The target is an RNA-binding protein from Peptococcus.

Target sequence: MTVLTKKQIKGLRKMAQTTKGTVQVGKSGVTDGTLINLNEALLAHELVKVTVLKNSTDAIGDIAEALADASEAVLVQVIGRQIVLYKQNPDKPFIELADL

Starting antibody Fv, numbered sequentially along each chain: VH: EVQLVESGGGLVQPGGSLRLSCAASGFIFDYRSMNWVRQAPGKGLEWVSYINWDGSEIYYADSVKGRFTISRDNAKNSLYLQMNSLRAEDTAVYYCARIRYPPGFYPLARLFGYWGQGTLVTVSS VL: DIVMTQSPLSLPVTPGEPASISCRSSQSLLDSNGNNFLDWYLQKPGQSPQLLIYLASNRASGVPDRFSGSGSGTDFTLKISRVEAEDVGVYYCMQSLGPYTFGQGTRLEIK

Here is the predicted structure of the unmutated complex.
Amino acid sequence: MTVLTKKQIKGLRKMAQTTKGTVQVGKSGVTDGTLINLNEALLAHELVKVTVLKNSTDAIGDIAEALADASEAVLVQVIGRQIVLYKQNPDKPFIELADL
Amino acid sequence: EVQLVESGGGLVQPGGSLRLSCAASGFIFDYRSMNWVRQAPGKGLEWVSYINWDGSEIYYADSVKGRFTISRDNAKNSLYLQMNSLRAEDTAVYYCARIRYPPGFYPLARLFGYWGQGTLVTVSS
Amino acid sequence: DIVMTQSPLSLPVTPGEPASISCRSSQSLLDSNGNNFLDWYLQKPGQSPQLLIYLASNRASGVPDRFSGSGSGTDFTLKISRVEAEDVGVYYCMQSLGPYTFGQGTRLEIK
Repeated sequence: MTVLTKKQIKGLRKMAQTTKGTVQVGKSGVTDGTLINLNEALLAHELVKVTVLKNSTDAIGDIAEALADASEAVLVQVIGRQIVLYKQNPDKPFIELADL
Repeated sequence: EVQLVESGGGLVQPGGSLRLSCAASGFIFDYRSMNWVRQAPGKGLEWVSYINWDGSEIYYADSVKGRFTISRDNAKNSLYLQMNSLRAEDTAVYYCARIRYPPGFYPLARLFGYWGQGTLVTVSS
Repeated sequence: DIVMTQSPLSLPVTPGEPASISCRSSQSLLDSNGNNFLDWYLQKPGQSPQLLIYLASNRASGVPDRFSGSGSGTDFTLKISRVEAEDVGVYYCMQSLGPYTFGQGTRLEIK
């Protein structure tokens, strides 16, 4: 598990402003399918924005903590119904932490 | 690795006050709910208080309501417990604890997966 | 508050033998989805508690398979199929359906 500096976190939050949401959490909450989709997105992009749909009944903070724990990702940011997660690809990292 | 280190325990007289701190490292503290759990000498565990990531949801055990105040400073990666009007029954080791969610979950189970080493508070004349 | 009652409170065990700890709640811990909000923790001597079992029957990561949990509603059991010296400590059940409450603890010792 990567421990990020405050500078690196700020850099990731800036990148997230232009990141499109590719993973959704809906009425069923966080499911095995959600985690499969999230893990695939993290491997492909390292920085992933998750959208919690309005039909979800769980608290956004609980979902955010659960997604981070289940995917072993860093919880970078929560704004409204958007959750930003980061996980370095162990084989082929894309985001250079030194450049953040 | 997640580390939680409590401090601020000590000896205090009944009716006195004490402020506990918990320094967090190894994770992004800003977006994690936090808890205090205590253990009286020779006795079992008792949950004390909960605070969510921005302080908008705070809960207390009935035994401490009105006397204890949980707070956090996300800039300092720190959790606090202000304890007022202390009583002998508040004597305990105080742990800060962070929730861990299990993978593949139905429902959202909140598990105390991370604990500090504790700080001893003794309330005695 | 939901009261959690453990038995026995003290459990001397010969190494290699099984052990069983009971936990009873004052009200059902079963939610409308069929999940039991009952967890087990172990506090080894001089250490902070550690999670063993969650939602009645699921082993936490790194917990040996000699530990198993069972039960539903108000009656729950933690079993150790073959006790080892490293299993010494105090075992607590906890409910997470309402404001968290713990059982009194069961002290497991090697005799």

All structures and binding outcomes here are computational predictions, not measurements.

## Candidate 1: I28L and R32L

Heavy-chain Ile28 rests against target Ile9 and Val74, while heavy-chain Arg32 lies along target Glu65 and forms a salt bridge with Asp69. With leucine at both positions, computed binding drops sharply. The antibody cannot be placed reliably, so lost charge pairing is only a plausible explanation.

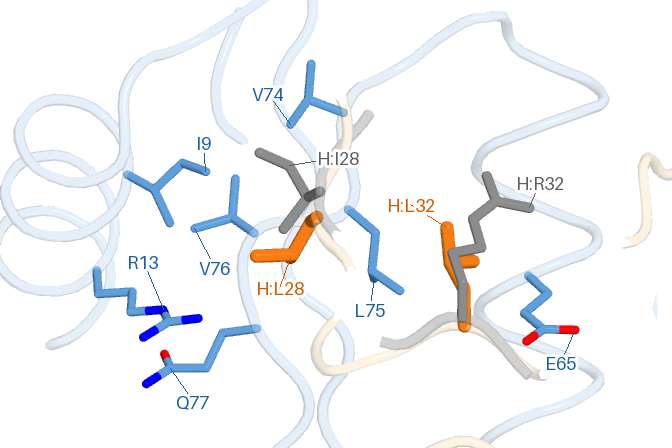
Heavy-chain I28L and R32L, with old side chains gray, new ones orange, and target residues including Ile9, Glu65 and Val74 blue. Each close-up shows one of several predicted models, with close polar atoms joined by dashes; a bond that most other predictions lack is treated as absent in the text.

## Candidate 2: S33Q and Y101N

Heavy-chain Ser33 hydrogen-bonds to target Glu65. Heavy-chain Tyr101 covers target Glu65, Ala66 and Asp69, with a hydrogen bond to Asp62 and a backbone one to Asp69. The candidate is predicted to bind worse. Gln33 still bonds to the glutamate, but Asn101 loses target Asp62 and Glu65, suggesting that the missing ring matters.

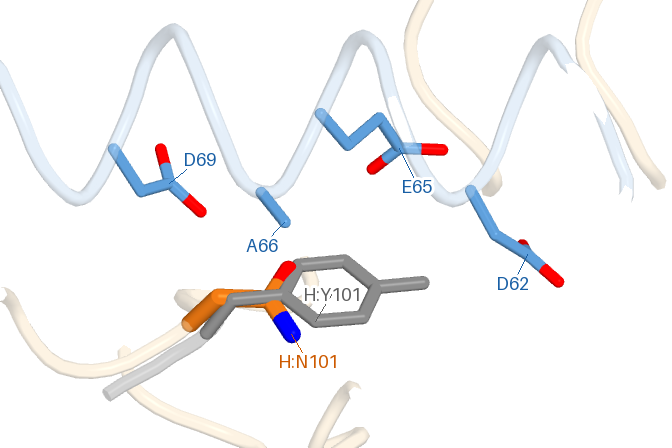
Heavy-chain Y101N beside target Asp62, Glu65, Ala66 and Asp69.

## Candidate 3: Y101T and F105L

The same tyrosine becomes threonine, and heavy-chain Phe105, which contacts target Val30 and Ala66, becomes leucine. The modelled interface deteriorates. Thr101 keeps only target Ala66 and the backbone bond to Asp69, and Leu105 finds no lasting partner. The smaller side chains probably cover the target helix poorly.

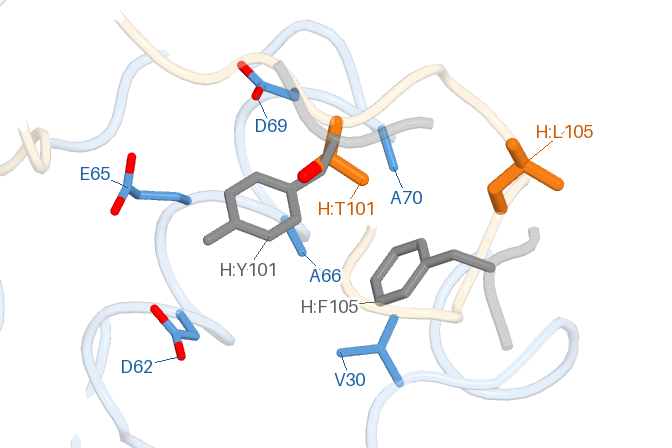
Heavy-chain Y101T and F105L near target Val30, Ala66 and Asp69.

## Candidate 4: R98E and Y101N

Asparagine again replaces heavy-chain Tyr101, now alongside a charge reversal at heavy-chain Arg98, a salt-bridge partner of target Asp69. Predicted binding is far worse, with no dependable pose. A glutamate facing that aspartate would likely add repulsion to the loss of the ring.

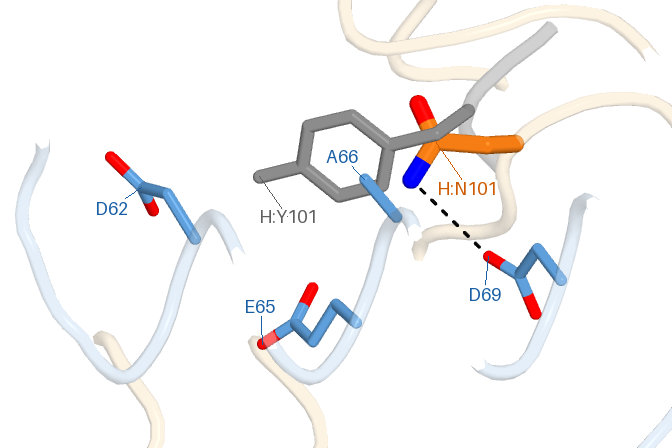
Heavy-chain Y101N with target Asp62, Glu65, Ala66 and Asp69.

## Candidate 5: Y101F and G104K

Heavy-chain Tyr101 loses the hydroxyl available to target Asp62, and heavy-chain Gly104, which grazes target Asp32 and Leu35, becomes lysine. Computed binding goes down steeply. The placement is too uncertain to show whether the missing hydroxyl or the long, charged newcomer is responsible.

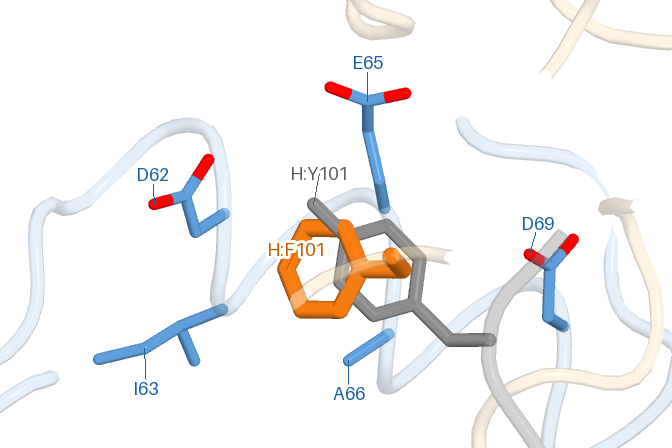
Heavy-chain Y101F, overlaid on the parent pose, near target Asp62, Glu65 and Ala66.

## Candidate 6: I28V and I99N

Heavy-chain Ile28, against target Ile9 and Val74, is shortened, and heavy-chain Ile99, which brushes target Asp69, turns polar. The modelled interface improves, making this the parent sequence.

Val28 keeps both hydrophobic partners, while Asn99 makes no stable contact. Heavy-chain Asp30 gains a salt bridge to target Lys6, heavy-chain Asn74 a backbone hydrogen bond to that lysine, and heavy-chain Arg32 a salt bridge to target Glu65. Heavy-chain Tyr101 stops leaning on target Asp69. The antibody may have settled slightly differently, though neither change can be credited alone.

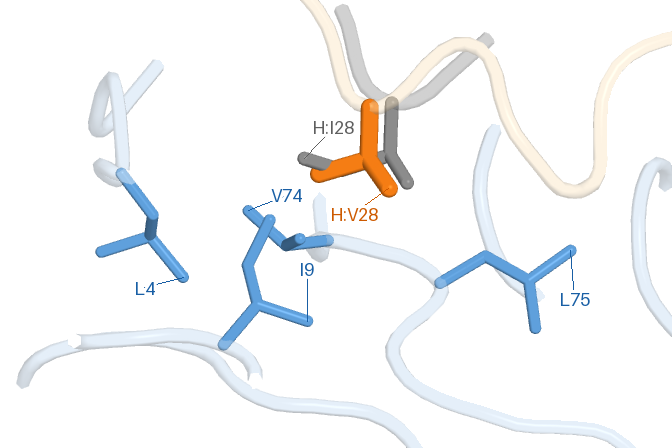
Heavy-chain I28V among target Leu4, Ile9, Val74 and Leu75.

## Candidate 7: R32Y and Y101H

Heavy-chain Arg32 now pairs with target Glu65 and Asp69, and heavy-chain Tyr101 spans target Asp62, Glu65 and Ala66. Changing them to tyrosine and histidine lowers computed binding. Tyr32 touches target Glu65 and Leu75 but forms no salt bridges, and His101 hydrogen-bonds to target Glu65 instead of Asp62. This acidic patch probably misses the positive charge.

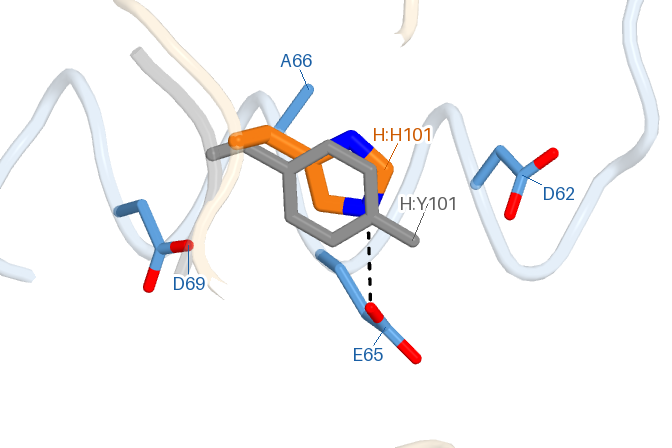
Heavy-chain Y101H facing target Asp62, Glu65, Ala66 and Asp69.

## Candidate 8: G104E and Y106Q

Both heavy-chain residues sit at the rim: Gly104 skims target Asp32 and Leu35, and Tyr106 skims target Val30. This candidate is predicted to bind much worse and has no settled pose. Another carboxylate near an acidic surface may be unwelcome, or the loop may change shape.

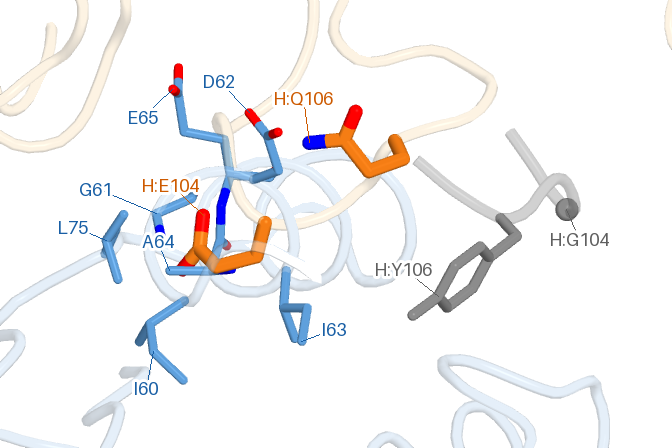
Heavy-chain G104E and Y106Q, overlaid on the parent pose, with target Asp62, Ile63 and Glu65.

## Candidate 9: V28I and R32L

Heavy-chain Val28, beside target Ile9 and Val74, reverts to isoleucine, while leucine replaces heavy-chain Arg32 opposite target Glu65 and Asp69. The modelled interface deteriorates severely, leaving no trustworthy contacts. Since the starting antibody accommodates Ile28, losing the arginine is the likelier cause.

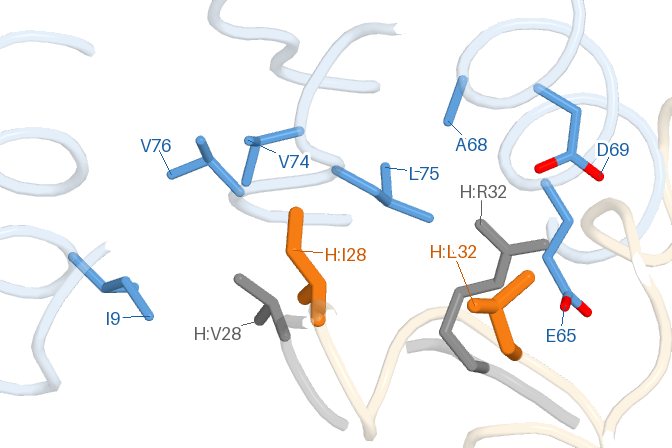
Heavy-chain V28I and R32L, overlaid on the parent pose, near target Ile9, Glu65, Asp69 and Val74.

## Candidate 10: W53Y and Y101F

Heavy-chain Trp53, which only just reaches target Val78, becomes tyrosine, and heavy-chain Tyr101, hydrogen-bonded to target Asp62, becomes phenylalanine. Computed binding goes up, and both changes enter the parent sequence.

Tyr53 nestles against target Gly61 and Val78, perhaps because its smaller ring fits better. Phe101 gives up the bond to target Asp62 but retains the ring contacts and backbone bond. The hydroxyl thus looks dispensable, which casts suspicion on G104K in candidate 5.

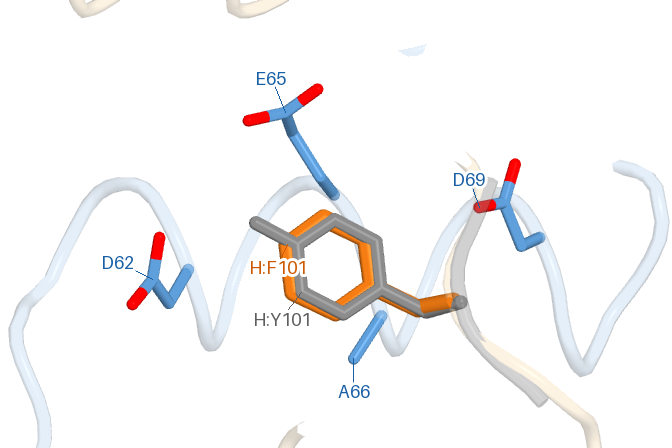
Heavy-chain Y101F against target Asp62, Glu65, Ala66 and Asp69.

## Candidate 11: S33N and R98Q

Neutral amides replace heavy-chain Ser33 and Arg98, the partners of target Glu65 and Asp69 respectively. Predicted binding falls a long way, and no clear pose emerges. Glutamine cannot preserve the salt bridge, a likely cost, although the larger residue at 33 may contribute.

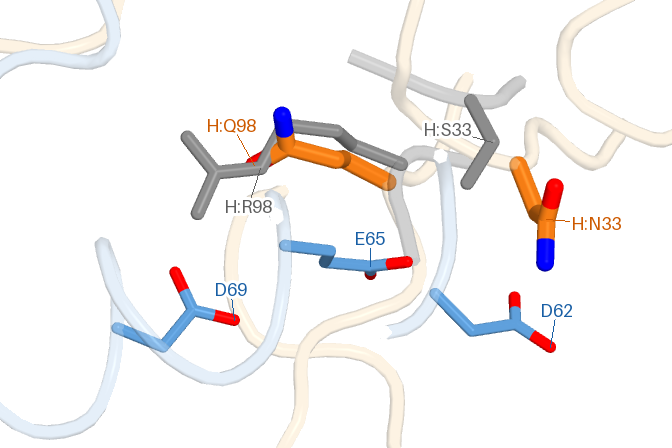
Heavy-chain S33N and R98Q near target Asp62, Glu65 and Asp69.

## Candidate 12: Y31D and R98K

Heavy-chain Tyr31, lying along the target strand from Leu75 to Val78, becomes aspartate, and heavy-chain Arg98, opposite target Asp69, becomes lysine. The antibody is predicted to bind far worse, and its position is uncertain. Aspartate seems ill suited to that largely hydrophobic strand, but lysine may also miss arginine's geometry.

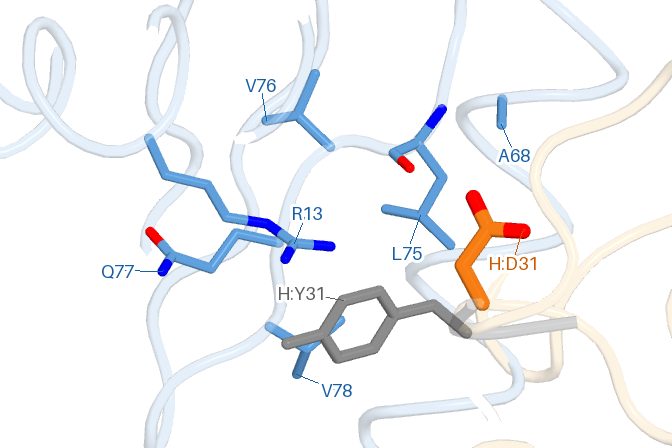
Heavy-chain Y31D, overlaid on the parent pose, beside target Leu75 through Val78.

## Candidate 13: Y31F and R110K

The same strand-facing tyrosine becomes phenylalanine, and lysine replaces heavy-chain Arg110, which pairs with target Asp62. The modelled interface improves, and this becomes the parent sequence. Phe31 keeps the strand contacts and Lys110 the salt bridge, so a ring and a positive charge appear sufficient. These unchanged contacts do not explain the gain.

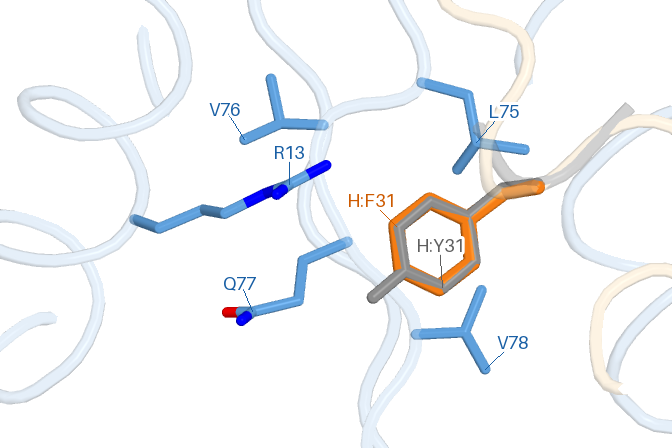
Heavy-chain Y31F with target Arg13 and Leu75 through Val78.

## Candidate 14: G104Q and F105G

In the current parent sequence, neither heavy-chain Gly104 nor Phe105 holds a consistent target contact. With glutamine and glycine there, computed binding goes up, and both changes are kept.

Both new residues lightly brush target Val30, Leu35 and Ala70. Heavy-chain Tyr106 gains contact with target Thr31 and Asp32, hydrogen-bonding to the latter, while heavy-chain Leu108 leaves target Ala66. Moving the glycine may let the loop present its tyrosine better.

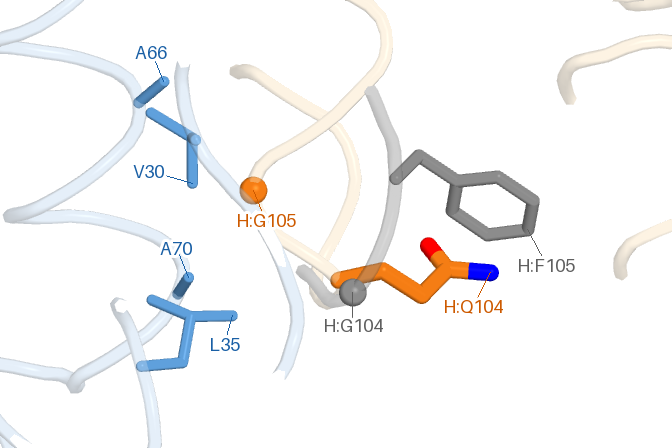
Heavy-chain G104Q and F105G, with the previous binder overlaid on the new pose, near target Val30, Leu35, Ala66 and Ala70.

## Candidate 15: S33T and P107V

Heavy-chain Ser33 bonds to target Glu65, whereas heavy-chain Pro107 has no regular partner. With threonine and valine, the candidate is predicted to bind worse. Thr33 preserves the bonds and Val107 stays unengaged, but heavy-chain Tyr106 loses target Thr31 and its hydrogen bond to Asp32. Proline may brace the loop for its neighbour.

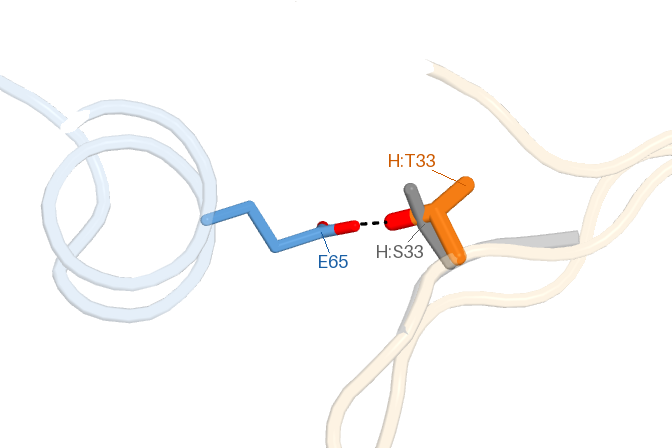
Heavy-chain S33T beside target Glu65.

## What the predictions favor

Candidate 14 is the best overall, with a confidently modelled interface and far better predicted binding than the start. It carries heavy-chain I28V, Y31F, W53Y, I99N, Y101F, G104Q, F105G and R110K, with no light-chain changes.

Final sequence: VH: EVQLVESGGGLVQPGGSLRLSCAASGFVFDFRSMNWVRQAPGKGLEWVSYINYDGSEIYYADSVKGRFTISRDNAKNSLYLQMNSLRAEDTAVYYCARNRFPPQGYPLAKLFGYWGQGTLVTVSS VL: DIVMTQSPLSLPVTPGEPASISCRSSQSLLDSNGNNFLDWYLQKPGQSPQLLIYLASNRASGVPDRFSGSGSGTDFTLKISRVEAEDVGVYYCMQSLGPYTFGQGTRLEIK

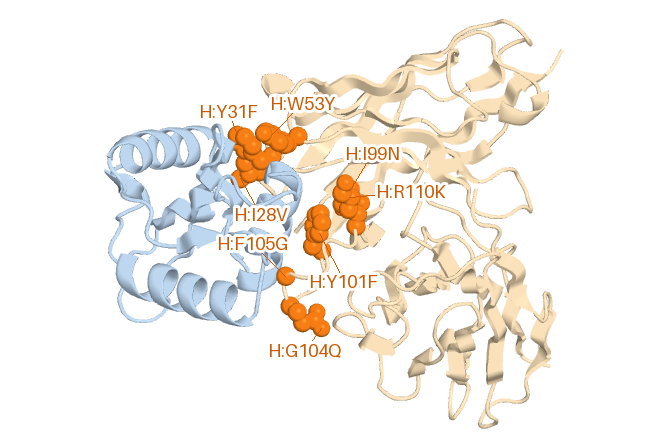
The final complex, with the target pale blue, the binder pale orange and side chains that differ from the start as orange spheres.

Against the target's acidic helix (Asp62, Glu65 and Asp69), the predictions favor heavy-chain arginines at 32 and 98, a positive charge at 110, a small hydrogen-bonding residue at 33 and a phenyl ring at 101. The neighbouring hydrophobic surface, target Ile9 and Val74 through Val78, suits heavy-chain valine at 28 and aromatics at 31 and 53. Near target Thr31 and Asp32, they favor heavy-chain Tyr106 flanked by glycine and proline.

They disfavor removing those heavy-chain positive charges, putting small polar residues at 31 or 101, and placing either charge at 104. Because every change comes paired with another, each single-position preference remains an inference.